Client: One target arginine is met by both chains of my starting antibody. What surrounds it?

Consultant: It sits on a largely helical surface of a condensin complex subunit 1 C-terminal domain-containing protein from Streblomastix strix, near small hydrophobic residues and several acidic ones. Every structure and binding effect here is a prediction, with no binder made or tested.

Client: The target is: MLECDGINKIFALFQQTEDEYKKNQAAVCIGRLFKSREIENRQMRSEIIAHLKTMINDPDEWNKNQSRFSLKFLAQNAVNRAEIEADGFVIPEQNAD

My starting Fv, numbered sequentially along each chain, is: VH: QVQLKESGPGLVAPSQSLSITCTVSGFSLTKNIVNWVRQPPGKGLEWLGMIYDVGLAVYNSALKSRLSISKDNSKSQVFLKMNSLHTDDTARYYCARETKLIIDYWGQGTTLTVSS VL: DIQMTQSPASLSASVGETVTITCRASGNIDNMLAWYQQKQGKSPQLLVYYANNLADGVPSRFSGSGSGTQYSLKINSLQPEDFGSYYCQHSFKNPLTFGGGTKLEIK

The predicted pose of the binder on its target:
Amino acid sequence: MLECDGINKIFALFQQTEDEYKKNQAAVCIGRLFKSREIENRQMRSEIIAHLKTMINDPDEWNKNQSRFSLKFLAQNAVNRAEIEADGFVIPEQNAD
Amino acid sequence: QVQLKESGPGLVAPSQSLSITCTVSGFSLTKNIVNWVRQPPGKGLEWLGMIYDVGLAVYNSALKSRLSISKDNSKSQVFLKMNSLHTDDTARYYCARETKLIIDYWGQGTTLTVSS
Amino acid sequence: DIQMTQSPASLSASVGETVTITCRASGNIDNMLAWYQQKQGKSPQLLVYYANNLADGVPSRFSGSGSGTQYSLKINSLQPEDFGSYYCQHSFKNPLTFGGGTKLEIK
């Protein structure tokens, strides 16, 4: 698990890494860090939410569960929720497989 | 072709309310954010707020107590309402489309004069 | 809130000259900056987005640069149609804010 030390460092890692595992962990870490709070950085909010959405169909069980939880936590904030639910996106219910 | 057009009352007395309608074409309100911006005569641009495709509105904090942004997706219309008008609210009011965090298309604007 | 300080407030230049307009943000905006041109009596029009990308149809004599808190719009070889007002605007976080504007007058 990545250490959540400095939000800007985590986001830079997310943007720059070629390692899918590290990218996934960074996205989940940011999602958990901002539970119920607005991700004020509009680029970070857009990119993290988009990436978490791609993870919900990943065959890896950790990726599916952690991304779903992160999206649900983020969605407790109205601005984050508005971006998550764009284009009719619905967060999958737990254990849909 | 992307177009936005504002329509408003033109002249309003102080303490009254403003209602401006932005009618859009060439894009869908269900997939785009619309921003409101005003410009007092001879002055710069001031962001008023935005409305998300899902209908959530976010406002300039200095004006939040007096502003309301809403929309009707089926009519392709976005509405700006402002209460308790002051002469300082005299300005040209614009609606503008936002795509990928960029305000890319503006309406022609409509002038509001607040005067007794 | 992030404040945008734009300079100069006004600028006179001759056709063919190169001018630079600057914009400083009170905090890091990570290249989330746009430039707009507004001709007298008209709506603003997008020139540059994400600090250094030209919008479609904008002549290549316009260019944007900068990072962090410091940004510039450069206009090479000024043409008569370039006079008007120019505004920077950040989209890094709410509220979105504009610079105070630069009025460019052609001698």
């Amino acid at each position: 698990m990545l250490e959540c030390d400095g939000i800007n460092k985590i986001f830079a890692l997310f943007q720059q890494t070629e390692d899918e595992y590290k990218k996934n962990q960074a996205a989940v870490c940011i999602g958990r860090l901002f539970k119920s709070r607005e991700i004020e950085n509009r680029q970070m909010r857009s990119e993290i939410i988009a990436h978490l959405k791609t993870m919900i169909n990943d065959p890896d069980e950790w990726n599916k569960n952690q991304s779903r939880f992160s999206l649900k936590f983020l969605a407790q904030n109205a601005v984050n929720r508005a971006e998550i639910e764009a284009d009719g996106f619905v967060i999958p219910e737990q254990n849909a497989d | 072709q992307v177009q936005l057009k504002e329509s408003g009352p033109g002249l309003v007395a102080p303490s009254q309310s403003l209602s401006i309608t932005c009618t859009v074409s060439g894009f869908s309100l269900t997939k785009n954010i619309v921003n409101w911006v005003r410009q007092p005569p001879g002055k710069g641009l001031e962001w008023l707020g935005m409305i998300y495709d899902v209908g959530l509105a976010v406002y300039n904090s200095a004006l939040k107590s007096r502003l309301s942004i809403s929309k009707d997706n089926s009519k392709s219309q976005v509405f700006l309402k402002m209460n308790s008008l002051h002469t300082d609210d005299t300005a040209r009011y614009y609606c503008a489309r936002e795509t990928k965090l960029i305000i890319d298309y503006w309406g022609q604007g409509t002038t509001l004069t607040v005067s007794s | 809130d992030i404040q945008m300080t734009q300079s100069p407030a006004s600028l006179s230049a001759s056709v063919g000259e190169t001018v630079t307009i600057t914009c400083r943000a009170s905090g890091n905006i990570d290249n989330m900056l746009a430039w707009y041109q507004q001709k007298q009596g008209k709506s603003p029009q997008l020139l540059v987005y994400y600090a250094n990308n030209l919008a479609d149809g904008v002549p290549s004599r316009f260019s944007g640069s900068g990072s962090g808190t410091q940004y510039s719009l450069k206009i090479n070889s000024l043409q008569p149609e370039d006079f008007g007002s120019y505004y920077c605007q950040h989209s890094f976080k709410n509220p979105l804010t504009f610079g105070g504007g630069t009025k460019l007058e052609i001698k």

Consultant: That arginine is Arg42. It forms a salt bridge with heavy-chain Glu98 and touches heavy-chain Leu101 and light-chain Leu96. Each round is compared with the template, the best design so far.

Client: What about heavy-chain aspartate 53 to glycine with light-chain methionine 32 to glutamine? The aspartate rests on target Ala86 near Asp87, the methionine on target Gln43.

Consultant: The pair is predicted to bind more tightly and becomes the template. Gly53 makes no steady contact, while Gln32 hydrogen-bonds to target Asn41 and Gln43. Heavy-chain Lys31 reaches target Asp87, though heavy-chain Tyr52 loses its bond to target Glu83. Less charge repulsion or better polar pairing could be responsible.

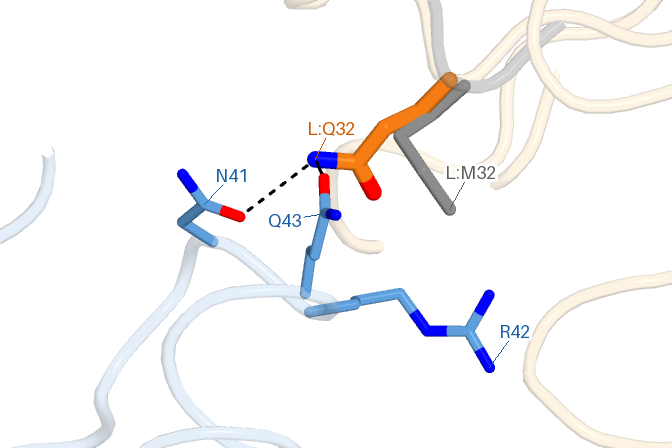
Light-chain methionine 32 to glutamine near Asn41, Arg42 and Gln43, with the old side chain gray, the new orange and target residues blue. The close-ups each come from a single predicted structure, whose polar contacts are dashed; the discussion ignores those that don't recur across predictions.

Client: Heavy-chain valine 54 to tryptophan with light-chain leucine 96 to phenylalanine? The valine touches target Ala82 and Glu85, the leucine Arg42.

Consultant: This pair greatly underperforms in silico and is dropped. No reliable binding arrangement emerges. Either ring might crowd the interface.

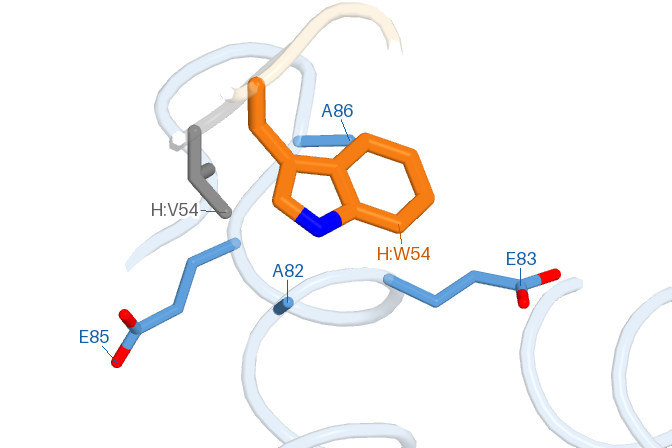
Heavy-chain valine 54 to tryptophan near target Ala82, Glu83, Glu85 and Ala86.

Client: Light-chain asparagine 94, in CDR-L3, only grazes target Glu38 and Arg42. How does a change to phenylalanine fare?

Consultant: The modelled interaction gets stronger, so Phe94 joins the template. Its ring lies against Arg42, plausibly because an aromatic face suits arginine's flat, charged end. Heavy-chain Tyr52 regains its bond to target Glu83, while heavy-chain Lys31 leaves Asp87.

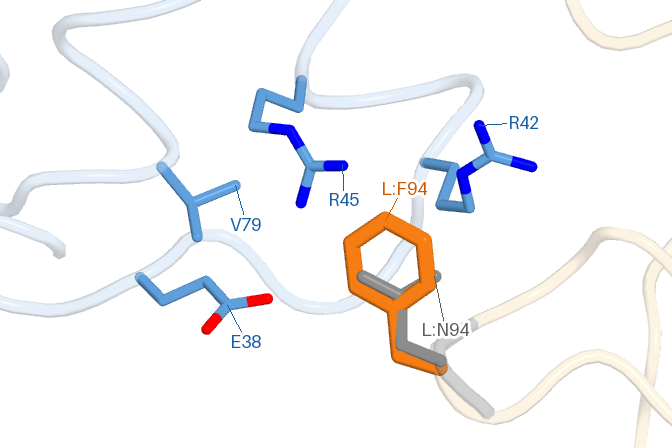
Light-chain asparagine 94 to phenylalanine near target Glu38, Arg42, Arg45 and Val79.

Client: Heavy-chain valine 58 to tyrosine? This CDR-H2 valine just brushes target Val79.

Consultant: That is expected to hurt, so valine stays. The tyrosine packs against Val79 and hydrogen-bonds to target Glu38, so these added contacts don't explain the loss.

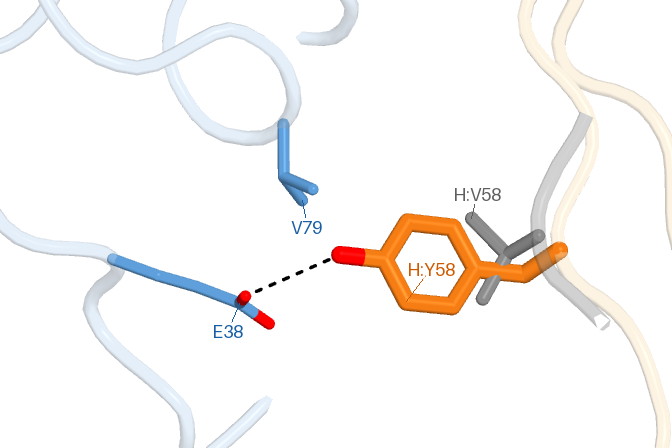
Heavy-chain valine 58 to tyrosine near target Glu38 and Val79.

Client: Light-chain serine 91 to tryptophan, where the serine now hardly meets target Arg42?

Consultant: It scores level with the template and isn't kept. The ring only skims Arg42 and Gln43. Light-chain Tyr50 takes over hydrogen bonding to target Gln43 from light-chain Gln32, perhaps an even trade.

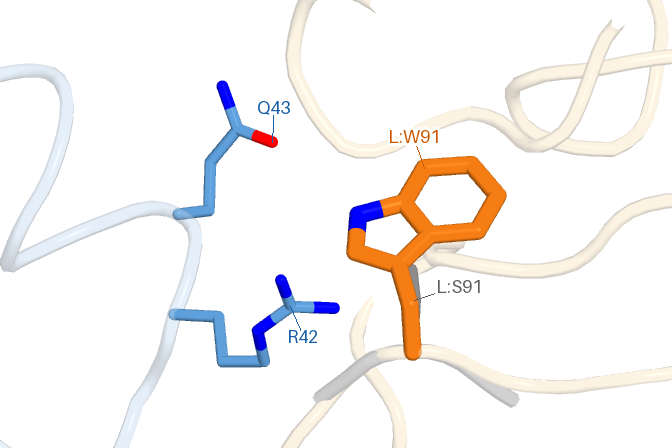
Light-chain serine 91 to tryptophan near target Arg42 and Gln43.

Client: In CDR-H3, heavy-chain leucine 101 lies against target Arg42 and Gln43. What about leucine 101 to valine?

Consultant: It is predicted to bind more weakly, so leucine remains. Valine touches only Arg42, and light-chain Gln32 loses its bond to Gln43. The shorter branch may cover this patch less well.

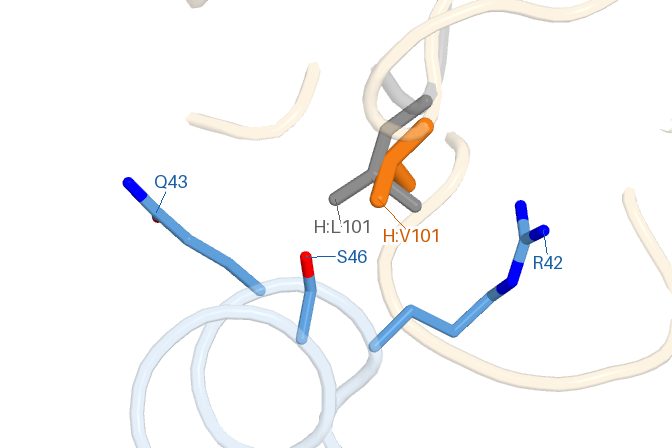
Heavy-chain leucine 101 to valine near target Arg42, Gln43 and Ser46.

Client: And heavy-chain leucine 101 to tryptophan with light-chain glutamine 32 to aspartate? That glutamine bonds to target Asn41 and Gln43.

Consultant: The modelled interaction gets much weaker, and neither is kept. Trp101 adds target Ser46 to leucine's contacts, but Asp32 loses both bonds and heavy-chain Val54 leaves target Glu85. Bulk, the new charge or both could be at fault.

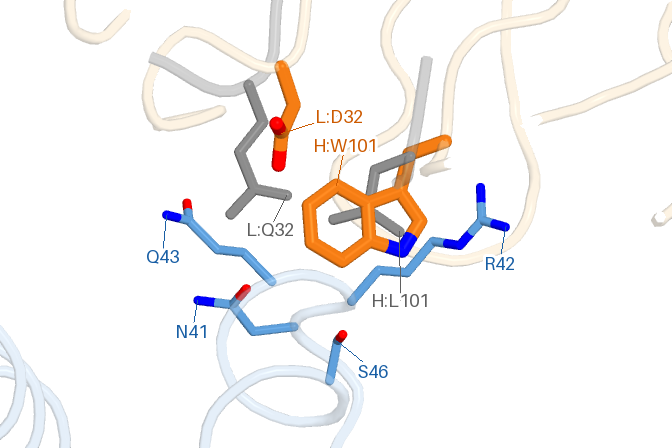
Heavy-chain leucine 101 to tryptophan and light-chain glutamine 32 to aspartate near target Asn41, Arg42, Gln43 and Ser46.

Client: Heavy-chain tyrosine 52 to phenylalanine with light-chain leucine 96 to serine? The tyrosine bonds to target Arg45 and Glu83 and touches Val79 and Ala82; the leucine flanks Arg42.

Consultant: Together they score far below the template and are discarded. Phe52 still touches Val79 and Ala82 but, lacking the hydroxyl, forms neither bond. Ser96 has no lasting target contact. Either loss could matter.

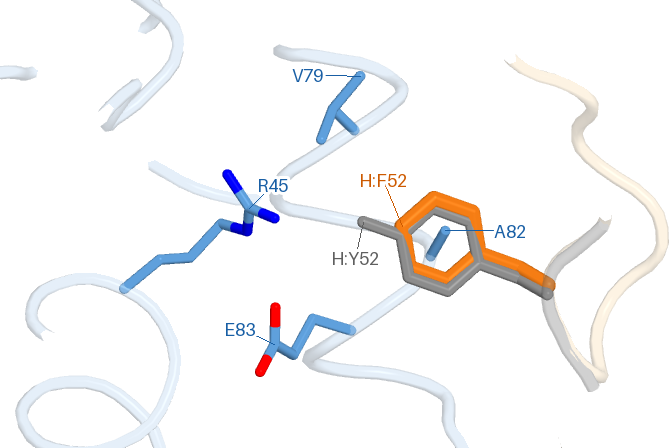
Heavy-chain tyrosine 52 to phenylalanine near target Arg45, Val79, Ala82 and Glu83.

Client: Back at the fringe of target Arg42, what about light-chain serine 91 to asparagine?

Consultant: Predicted binding is about unchanged, and serine stays. Asparagine also just grazes Arg42. Light-chain Gln32 loses both hydrogen bonds, suggesting they contribute little.

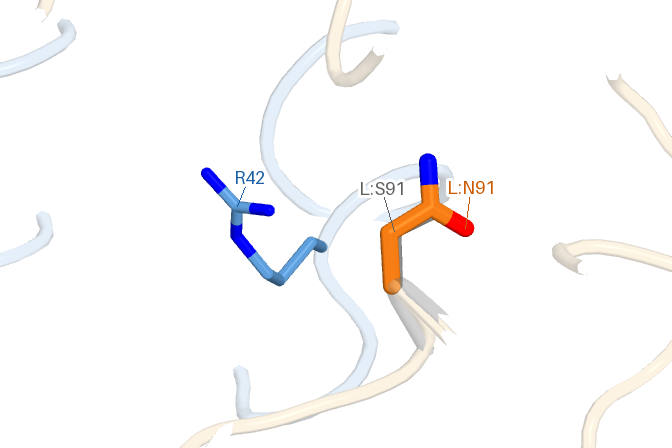
Light-chain serine 91 to asparagine near target Arg42.

Client: Then light-chain glutamine 32 to serine, at the CDR-L1 residue bonding to target Asn41 and Gln43?

Consultant: It performs about equally in silico, so the template stands. Serine holds no steady target contact. Water may satisfy those target residues about as well as glutamine does.

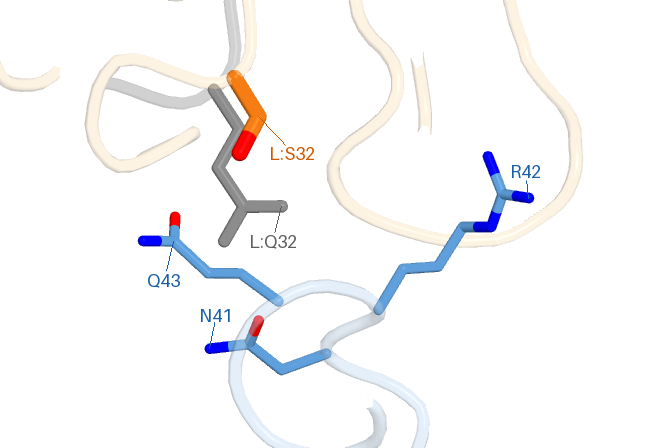
Light-chain glutamine 32 to serine near target Asn41, Arg42 and Gln43.

Client: Heavy-chain valine 58 to tryptophan, at that faint contact with target Val79?

Consultant: It is expected to hurt badly and is set aside. The ring does pack against Val79. As with tyrosine, bulk may disturb the surrounding fit, though the contacts don't show it.

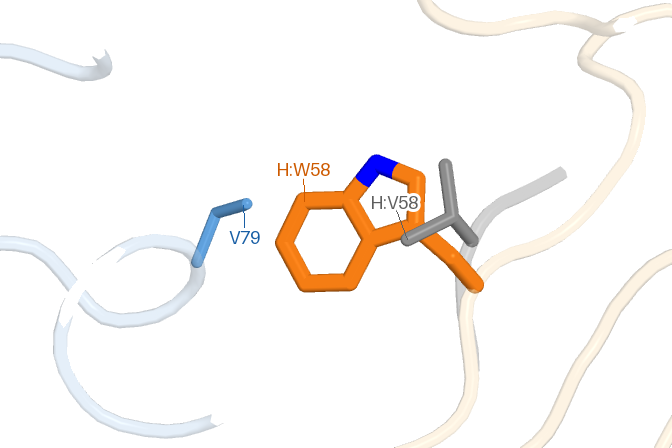
Heavy-chain valine 58 to tryptophan near target Val79.

Client: Light-chain aspartate 30 to glutamate with light-chain serine 91 to glycine? The originals scarcely reach target Gln43 and Arg42, respectively.

Consultant: The modelled interaction holds steady, and neither is adopted. Glu30 hydrogen-bonds to target Asn41, and the Gly91 backbone to Arg42. Such bonds may barely repay the cost of displacing water.

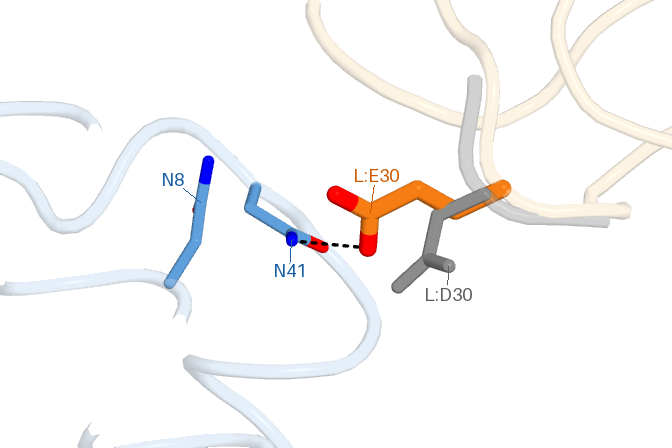
Light-chain aspartate 30 to glutamate near target Asn8 and Asn41.

Client: Heavy-chain threonine 30 to valine with heavy-chain valine 54 to isoleucine? The threonine grazes target Asp87; the valine sits on Ala82 and Glu85.

Consultant: This pair underperforms in silico and is dropped. Val30 has no steady contact, and Ile54 keeps the same partners. Extra hydrophobicity may suit this acidic edge poorly, but neither replacement can be singled out.

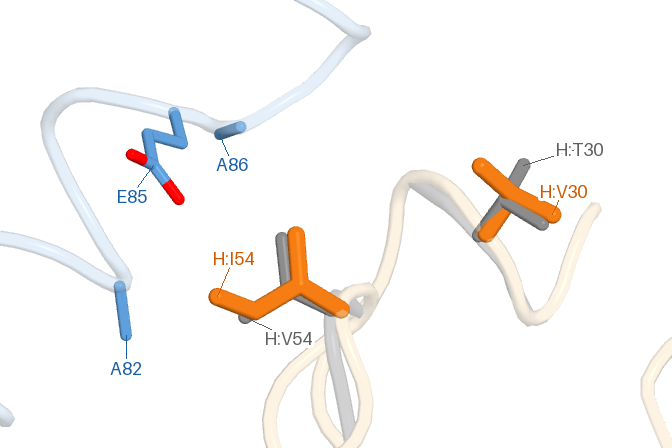
Heavy-chain valine 54 to isoleucine and threonine 30 to valine near target Ala82, Glu85 and Ala86.

Client: Light-chain phenylalanine 94 to leucine, where the ring lies on target Arg42?

Consultant: Leucine is predicted to bind more weakly, so the ring stays. Leu94 still touches Arg42, but light-chain Leu96 no longer does, and heavy-chain Tyr52 loses its Val79 contact and its bond to Glu83 on the target. The ring may help organize its neighbors.

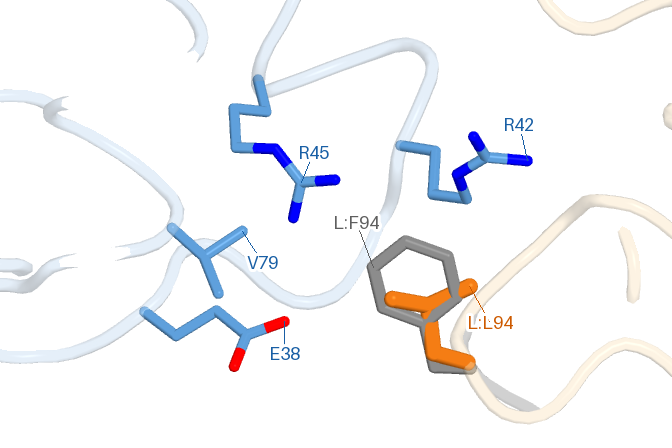
Light-chain phenylalanine 94 to leucine near target Glu38, Arg42, Arg45 and Val79.

Client: Heavy-chain leucine 101 to phenylalanine, over target Arg42 and Gln43?

Consultant: It scores about the same, and leucine is retained. The ring keeps both contacts and adds target Ser46, but heavy-chain Val54 leaves Glu85 and light-chain Leu96 leaves Arg42. The gain and losses may cancel.

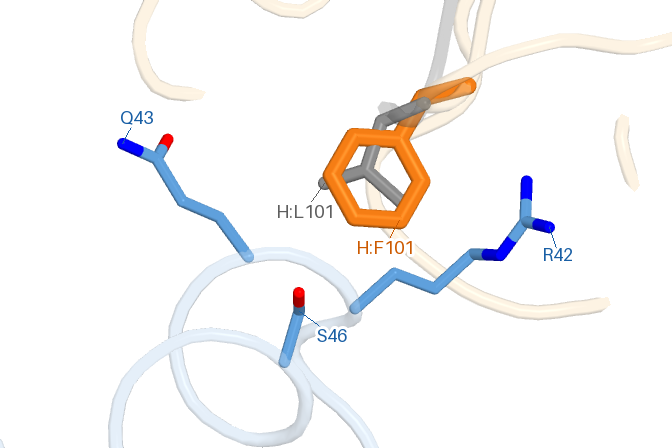
Heavy-chain leucine 101 to phenylalanine near target Arg42, Gln43 and Ser46.

Client: Heavy-chain valine 58 to alanine, given how lightly it meets target Val79?

Consultant: The modelled interaction gets much weaker, so valine remains. Alanine has no steady target contact. Since larger residues also fare worse, valine may be the size that supports the nearby packing.

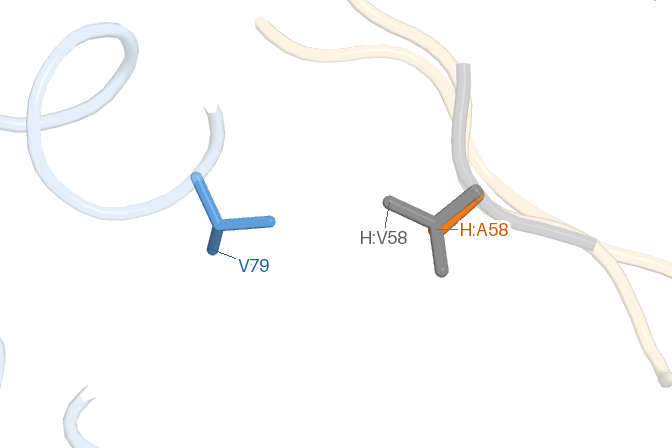
Heavy-chain valine 58 to alanine near target Val79.

Client: Heavy-chain leucine 101 to isoleucine, again at target Arg42 and Gln43?

Consultant: That scores below the template and isn't kept. Both contacts persist, heavy-chain Lys31 reaches target Asp87, and light-chain Gln32 loses its bond to Gln43. Isoleucine and valine both branch next to the backbone, which may fit poorly here.

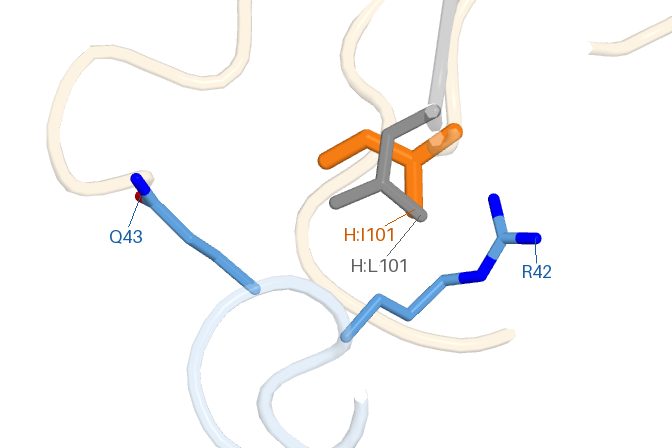
Heavy-chain leucine 101 to isoleucine near target Arg42 and Gln43.

Client: Heavy-chain valine 54 to threonine, against target Ala82 and Glu85?

Consultant: This replacement is expected to help and enters the template. Threonine keeps both contacts, and heavy-chain Lys31 again meets target Asp87. A valine-sized residue with a hydroxyl probably suits the acidic surroundings.

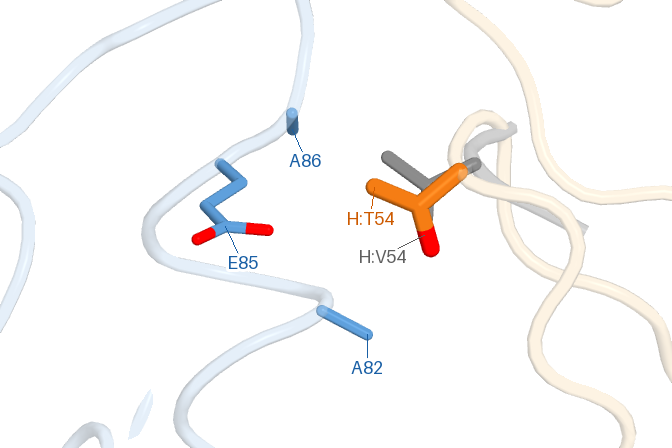
Heavy-chain valine 54 to threonine near target Ala82, Glu85 and Ala86.

Client: Which design is best overall?

Consultant: The one with heavy-chain Gly53 and Thr54 and light-chain Gln32 and Phe94. It is predicted to bind far more tightly than the start, with a confidently modelled interface.

Its sequence is: VH: QVQLKESGPGLVAPSQSLSITCTVSGFSLTKNIVNWVRQPPGKGLEWLGMIYGTGLAVYNSALKSRLSISKDNSKSQVFLKMNSLHTDDTARYYCARETKLIIDYWGQGTTLTVSS VL: DIQMTQSPASLSASVGETVTITCRASGNIDNQLAWYQQKQGKSPQLLVYYANNLADGVPSRFSGSGSGTQYSLKINSLQPEDFGSYYCQHSFKFPLTFGGGTKLEIK

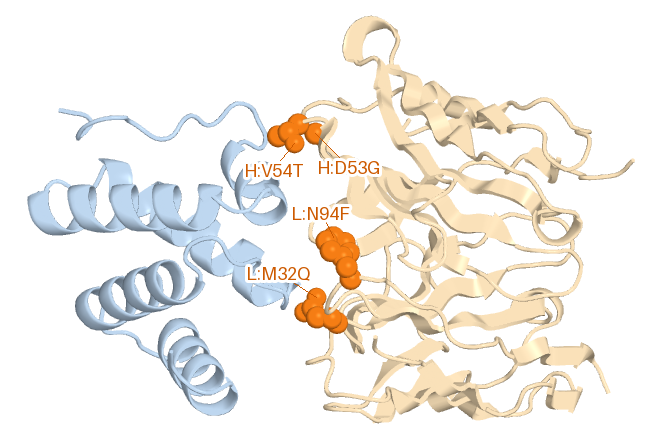
The final complex, with the target pale blue, the binder pale orange and side chains differing from the start as orange spheres.

Client: So what does this target want?

Consultant: The predictions favor enclosing target Arg42 with an aromatic ring at light-chain 94, leucine or phenylalanine at heavy-chain 101, and the retained heavy-chain Glu98 salt bridge. Light-chain Leu96 and the backbone of light-chain Phe92 complete that enclosure.

Along target Ala78 to Asp87, they favor small, polar threonine at heavy-chain 54 and valine at 58, beside the retained Tyr52 and Leu56. Heavy-chain Tyr52, light-chain Leu96 and the removal of acidic heavy-chain Asp53 all look useful, though each is changed only in a pair.

Light-chain 91 is tolerant, and added hydrogen bonds around target Asn41 and Gln43 appear to offer little. The predictions argue against rings or alanine at heavy-chain 58, valine or isoleucine at heavy-chain 101 and, less certainly, tryptophan at heavy-chain 54 or 101.